# A nanobody against a Bacillaceae HIT family protein

The surface this nanobody covers on its target, a HIT family protein from Bacillaceae, spans one side of a helix, neighbouring strands and the loops at their edge. Every structure and outcome here is a prediction, with no binding measurements behind it.

Target: METCIFCEIIHKKAEAYIIYENELVCCFLDKFPINKGHVLVVPKKHYQEFSEVDGKSLNEVILISQKVAISLENLLNTDGITIMQENGIFKDVEHYHMHIIPRFKGDGFSW

Starting binder: EVQLVESGGGLVQAGGSLRLSCVASGITDDDDPEAWYRQPPGNERDWVATILEDLQGDADSVKGRFTVSRDNAKNTLYLQMNSLEPEDTATYYCWDFDNLIWGQGTLVTVSS

The predicted pose of the binder on its target:
């Protein structure tokens, strides 16, 4: 069966630049960032889809995403923050995660 | 150019304490170091503790024993390490999230 890279990071079997971790979530830098400071907020329990996430984990992902966004705005003097997630075949990793993407005028990012 | 310099490492007996410092130098007005990592001999770098604005966390392996703190006036990040164990032996690095840079590292050796 295929190995989940995010589970490997969470269980310390693969290297990542972890910036925060608690009992329910792990936050680390995206290896292929859209912009400087692109963070992933990831529940430690393996869920594939947003609709499968238990309420406690979902609440923690949202709360921590807010705190990460605040920290990035202050640290990087951002012009904005994009918070997004993808589901279904558009995910690049089959482990639910929230993207926190620092935004800057002229950064070329579009939907 | 921003540089991070760790200090305070050394040889200590199990059960002992050390306080590590990481000083940011150069053009550093907005660029404080935010995290500590460690690399045990022959292993990969592991997260230890982070202090970012509204976030503060530490790894389970050090919970209750290590305390991260910051003196923004001196652009210095600290790691207070108590109740040290031999498995805490590692080179300790500070990390600056804003500049994506590492320090040179400071070796901590804990003997039984």
């Amino acid at each position: 069966m295929e190995t989940c890279i995010f589970c490997e990071i969470i269980h310390k079997k693969a290297e990542a630049y972890i910036i925060y971790e608690n009992e329910l979530v792990c936050c680390f830098l995206d290896k292929f960032p859209i912009n400087k400071g692109h963070v992933l907020v990831v529940p430690k329990k393996h869920y594939q889809e947003f609709s499968e996430v238990d309420g406690k984990s979902l609440n923690e992902v949202i709360l921590i995403s807010q705190k990460v966004a605040i920290s990035l705005e202050n640290l990087l003097n951002t012009d904005g923050i994009t918070i997004m997630q993808e589901n279904g075949i558009f995910k690049d990793v089959e482990h639910y995660h929230m993207h926190i993407i620092p935004r800057f005028k002229g950064d070329g990012f579009s939907w | 150019e921003v540089q991070l310099v760790e200090s305070g490492g050394g040889l200590v007996q199990a059960g002992g304490s050390l306080r590590l410092s990481c000083v940011a130098s150069g053009i550093t007005d907005d660029d404080d170091p935010e995290a500590w990592y460690r690399q045990p001999p022959g292993n990969e770098r592991d997260w230890v503790a982070t202090i970012l604005e509204d976030l503060q966390g530490d790894a389970d392996s050090v919970k209750g024993r290590f305390t991260v703190s910051r003196d923004n006036a001196k652009n210095t990040l600290y790691l207070q390490m108590n109740s040290l164990e031999p498995e805490d032996t590692a080179t300790y690095y500070c990390w600056d999230f804003d500049n994506l840079i590492w320090g040179q590292g400071t070796l901590v050796t804990v003997s039984s």

Numbering runs sequentially along each chain, without an antibody scheme. Each step modifies the current lead and is compared with it. The starting binder has no reliably modelled position on the target.

## CDR2 and CDR3

Step 1. True or false: the G57N+F97L+D98E variant and the current lead bind about equally?

Result: True, as predicted. One substitution enlarges a CDR2 residue and two conserve CDR3 chemistry. The binding mode stays uncertain, and the lead is unchanged.

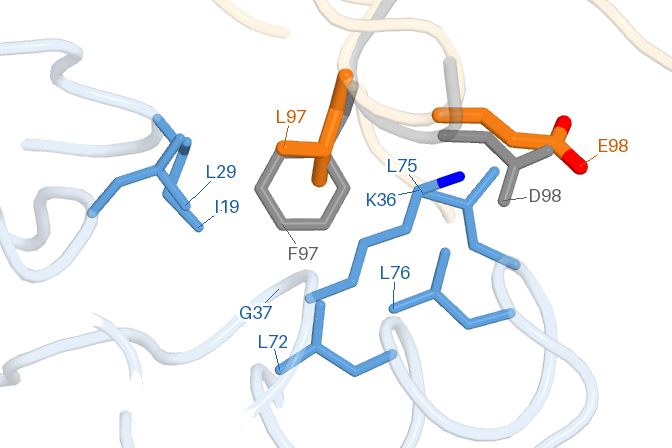
F97L and D98E with target L29, K36 and L75, showing old side chains in gray, new ones in orange and target residues in blue. Each close-up shows one of several predicted models, with close polar atoms joined by dashes; some don't hold up in repeat predictions, and the text doesn't count them.

Step 2. Does T50I+L55I+F97D make a better binder?

Result: No, a worse one by prediction. CDR2 loses a hydroxyl and CDR3 trades a ring for a charge, but no dependable contacts explain the drop.

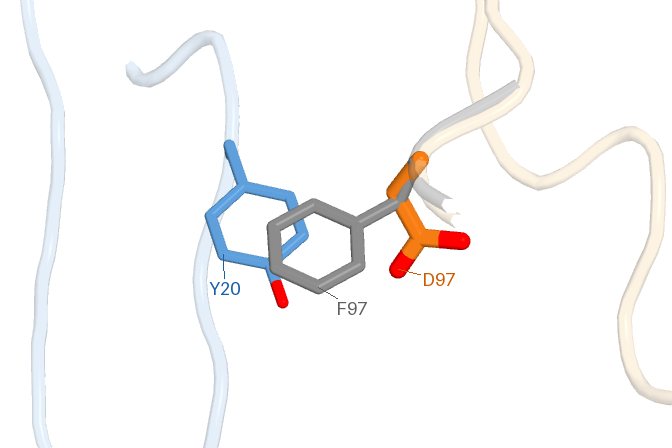
F97D with target Y20, the old binder overlaid on the new pose.

Step 3. In which direction does L55Y+D98M+L100K push binding?

Result: Downward, in the model. CDR2 gains a ring and CDR3 becomes more positive. The binder remains unplaced, so the cause is unclear.

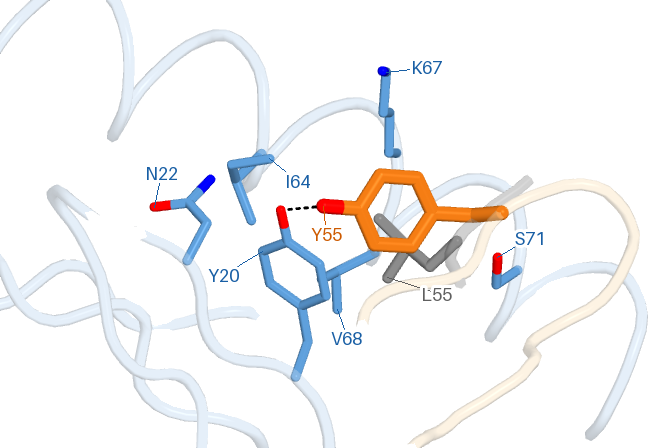
L55Y with target Y20, K67 and V68.

Step 4. Does L52K+D98A improve recognition of the target?

Result: No, predicted recognition worsens. Adding a positive charge to CDR2 and removing a negative one from CDR3 yields no trustworthy interface to interpret.

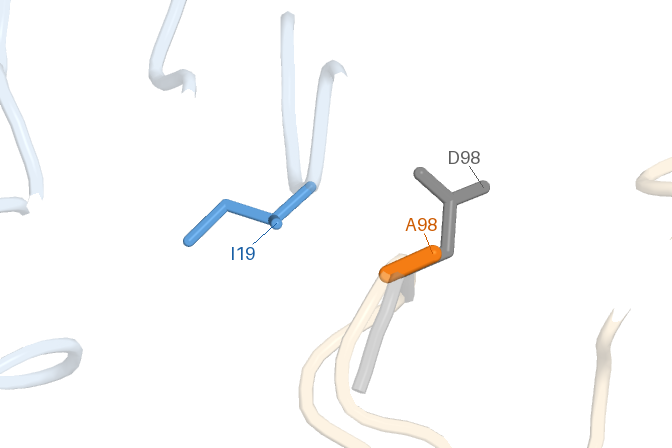
D98A with target I19, the old binder overlaid on the new pose.

Step 5. Can I order T50P+D54N without worrying about losing binding?

Result: No, binding is expected to drop. Both are in CDR2, where proline removes a backbone hydrogen-bond donor and asparagine removes a charge. The pose stays unresolved.

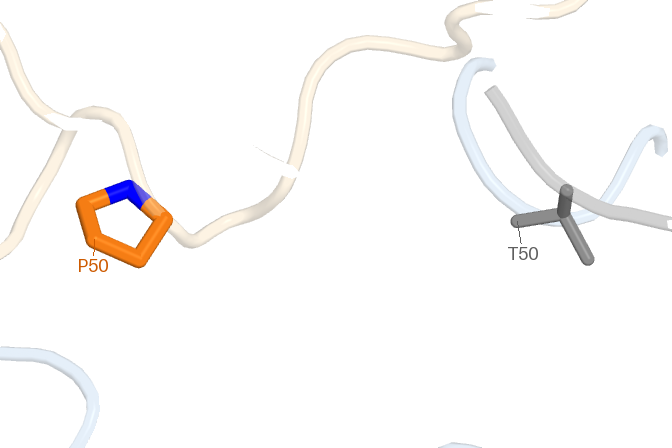
T50P, the old binder overlaid on the new pose, with no target residue close enough to draw.

Step 6. True or false: the L52F+L55Y variant binds about as well as the current lead?

Result: False; it is predicted to bind worse. Two aromatic rings add bulk to CDR2 without settling the binder anywhere.

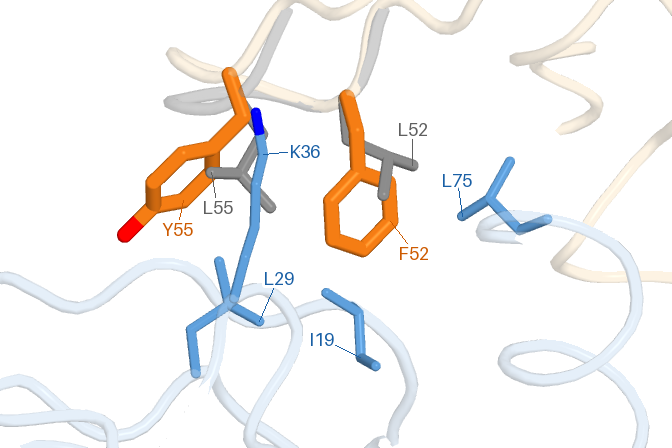
L52F and L55Y with target I19, L29 and L75, the old binder overlaid on the new pose.

Step 7. Does L52M+L100E make a better binder?

Result: Yes, by prediction, and it becomes the current lead. A credible pose appears, with M52 in CDR2 against target S71 on the helix and E100 in CDR3 grazing target K36. Methionine's flexibility and glutamate's charge could each help, but their effects are not separated.

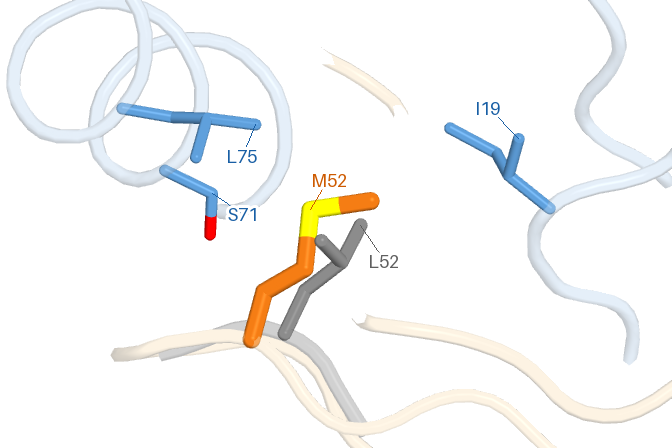
L52M with target I19, S71 and L75.

## CDR1 and its neighbouring loops

Step 8. In which direction does D30A+E34L+D98E push binding?

Result: Sharply downward in the model, and the pose becomes unreliable. In CDR1 of the lead, D30 has no lasting contact, while E34 rests on target L75. Binder D98 touches target L76 and holds target K36 through a salt bridge and a backbone hydrogen bond. Disturbing E34 or D98 could explain the loss.

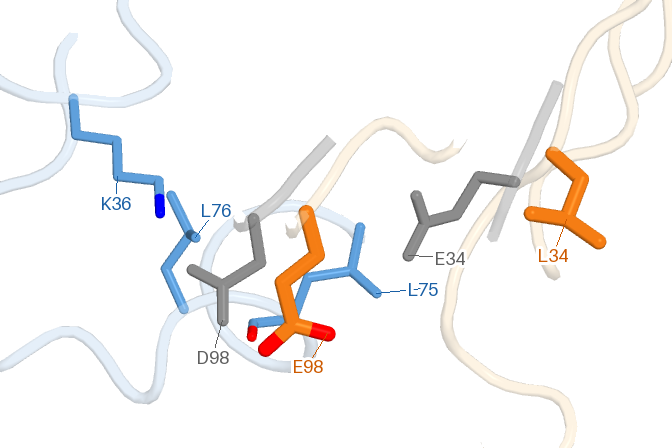
D98E and E34L with target K36, L75 and L76.

Step 9. Does E34L+M52I improve recognition?

Result: No, predicted recognition worsens greatly. Binder E34 and M52 lie against target L75 and S71, and the variant has no settled pose. E34L features in two large losses, suggesting that a greasier side chain need not suit this helix, though it is never tested alone.

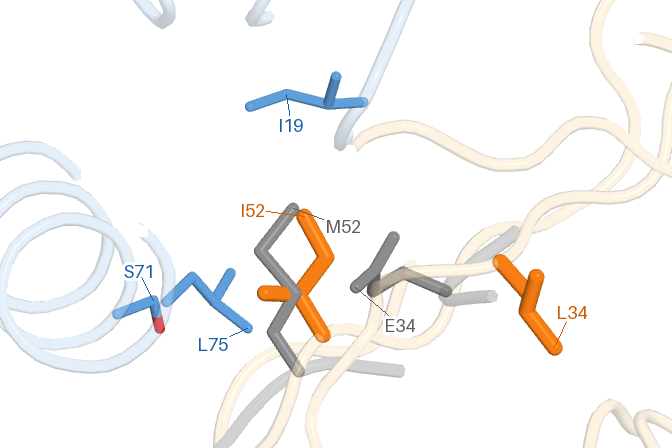
M52I and E34L with target I19, S71 and L75.

## Around binder position 97

Step 10. Can I order D54E+F97Y without risking binding?

Result: Yes, predicted binding holds steady, and the lead stays. In CDR2, E54 keeps aspartate's contacts with target I70 and S71 and reaches target K67. Binder Y97 retains phenylalanine's packing on target I19, L29 and L75, adds target L72, and hydrogen-bonds to the backbone of target G37. The extra contacts bring no evident gain.

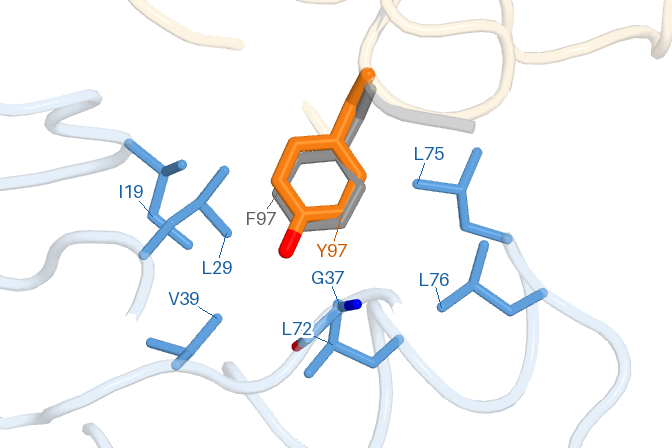
F97Y with target I19, L29, G37 and L75.

Step 11. True or false: the F97Y+E100L variant binds about as well as the current lead?

Result: False; modelled binding is weaker and the pose uncertain. Tyrosine was tolerated in step 10, so suspicion falls on losing binder E100. Its contact with target K36 is light, but a negative charge may suit that neighbourhood.

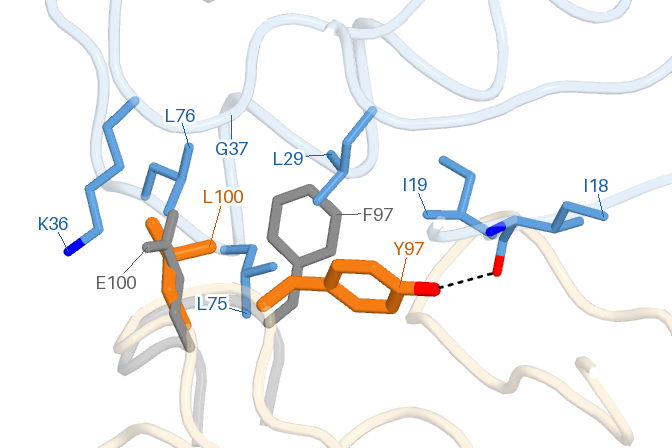
F97Y and E100L with target I19, L29, K36 and L75.

Step 12. Does L55D+F97H make a better binder?

Result: No, a far worse one by prediction, with no dependable pose. In the lead, L55 leans on target Y20, and F97 on target I19, L29 and L75. Both replacements are more polar and probably suit these hydrophobic partners poorly.

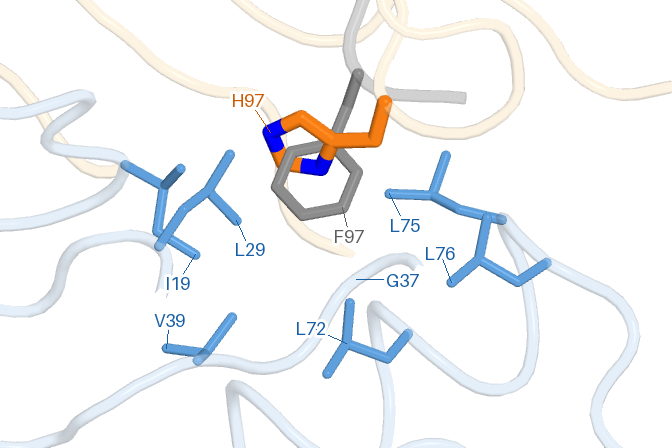
F97H with target I19, L29 and L75.

Step 13. In which direction does Q56L+F97E push binding?

Result: Steeply downward in the prediction, again without a reliable pose. Q56 in CDR2 only brushes target Y20, making F97E the likelier cause. Burying a carboxylate among the target's leucines and isoleucine would strip away its water with little compensation.

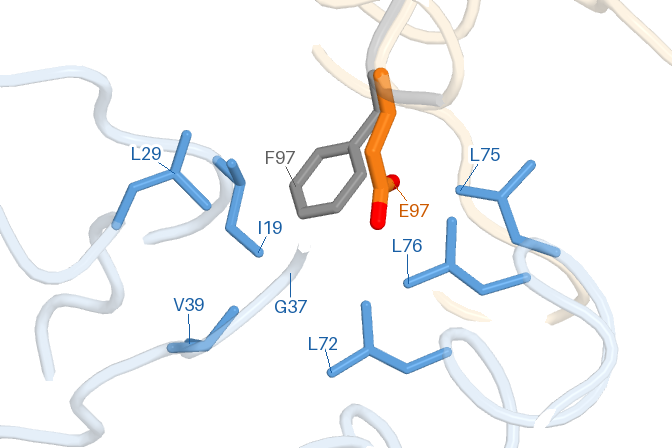
F97E with target I19, L29 and L75, the variant overlaid on the earlier design's pose.

Step 14. Does D31N+G57S+F97L improve recognition?

Result: Yes, predicted recognition improves, and this becomes the current lead. In CDR1, N31 gives up aspartate's faint touch on target L75. Where glycine only skimmed target Y20, binder S57 packs against it and hydrogen-bonds to the backbone of target E21. Binder L97 keeps target L29 and L75 but leaves I19. Meanwhile, binder T50 shifts its hydrogen bond from target I19 to I18. Serine's new bond plausibly helps, though three residues change together.

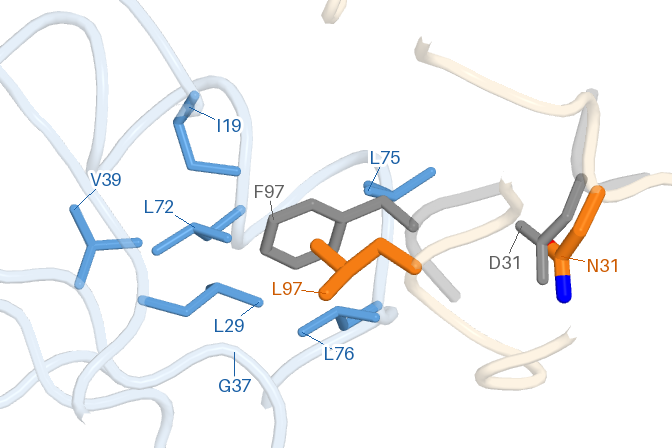
F97L and D31N with target I19, L29 and L75.

## CDR1 and the rim of the interface

Step 15. Can I order T28S+N99H without risking binding?

Result: Yes, binding is expected to hold, and the lead is unchanged. Neither position 28 in CDR1 nor 99 in CDR3 has a persistent target contact before or after, which fits the neutral outcome.

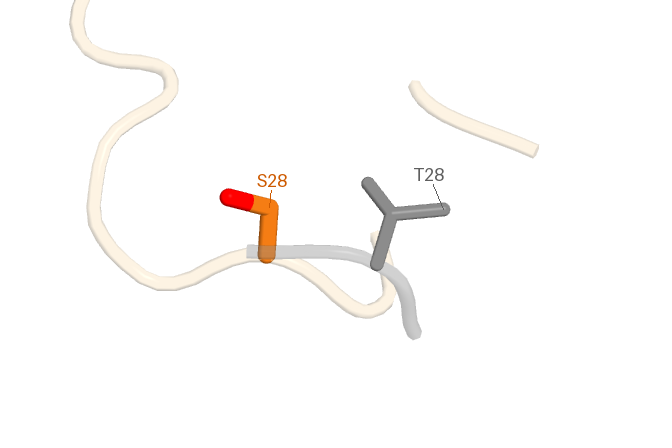
T28S, with no target residue close enough to draw.

Step 16. True or false: the D30S+D98R variant binds about as well as the current lead?

Result: False; it is predicted to bind better and takes over as the lead. Binder S30 just reaches target L75. Binder R98 forfeits aspartate's salt bridge to target K36, but keeps the backbone hydrogen bond to it and the packing on target L76. It also bonds to the backbone of target L75, which may repay the lost charge pair.

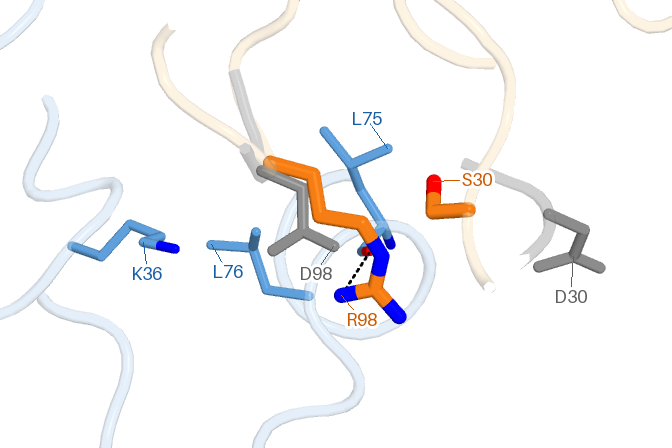
D98R and D30S with target K36, L75 and L76.

Step 17. Does T28S+P33I+Q56P make a better binder?

Result: Yes, in the model, and it becomes the current lead. Binder S28 stays out of contact, and P56 brushes target Y20 as glutamine did. In CDR1, I33 packs on target I19 and L75, where proline had no steady partner. Binder M52 moves from target I19 to Y20 and V68, while binder L55 leaves the helix. Isoleucine's hydrophobic bridge between strand and helix is the likeliest contributor, though it is not isolated.

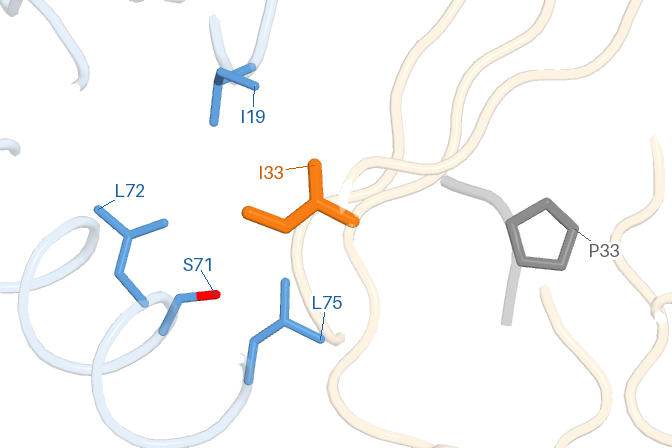
P33I with target I19, S71 and L75, the old binder overlaid on the new pose.

Step 18. In which direction does P56Y+L97V push binding?

Result: Far downward, by prediction. Binder Y56 still only brushes target Y20. Binder V97 touches target L29 but loses leucine's contacts with target L75 and L76, and binder R98 no longer packs on target L75. Valine may be too short here, although replacing proline could also reshape CDR2.

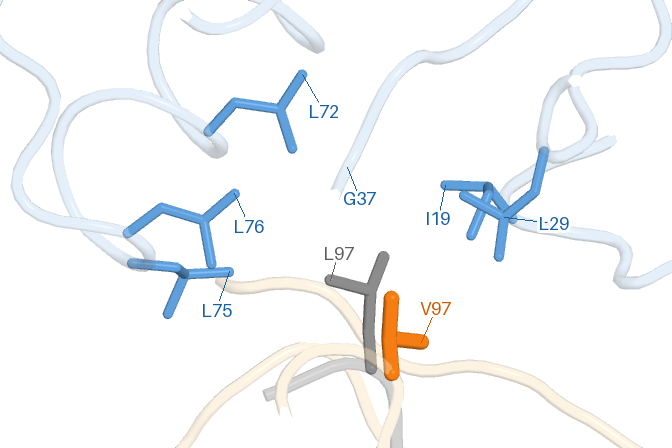
L97V with target L29, L75 and L76.

## What this target wants

The best design is the lead from step 17, carrying T28S+D30S+D31N+P33I+L52M+Q56P+G57S+F97L+D98R+L100E. It is predicted to bind far better than the start, with a confidently modelled interface.

Final binder: EVQLVESGGGLVQAGGSLRLSCVASGISDSNDIEAWYRQPPGNERDWVATIMEDLPSDADSVKGRFTVSRDNAKNTLYLQMNSLEPEDTATYYCWDLRNEIWGQGTLVTVSS

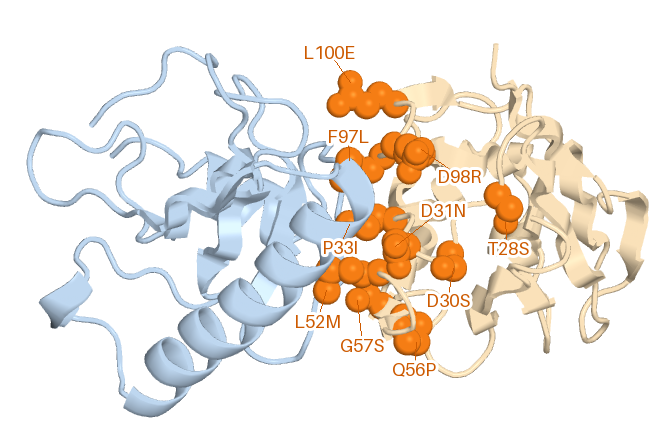
The final complex, with the target pale blue, the binder pale orange and side chains that differ from the start as orange spheres.

The predictions favor hydrophobic cover for target I19, L29, L75 and L76. Binder I33 and W95 supply it, together with leucine at 97, where phenylalanine or tyrosine also fits. Flexible M52 and nonpolar L55 cover target Y20, with M52 also reaching the helix.

Around that core, they favor hydrogen bonds to the target's backbone: framework Y37 to target A16 and I18, the small hydroxyl residues T50 and S57 to target I18 and E21, and long R98 to target L75. Binder E100 appears to suit target K36, and framework W47 and W102 extend the packing.

The predictions argue against acids, histidine or valine at binder position 97, an acid at 55, and leucine in place of E34 or E100. Each was tested alongside other substitutions, so these cautions remain inferences.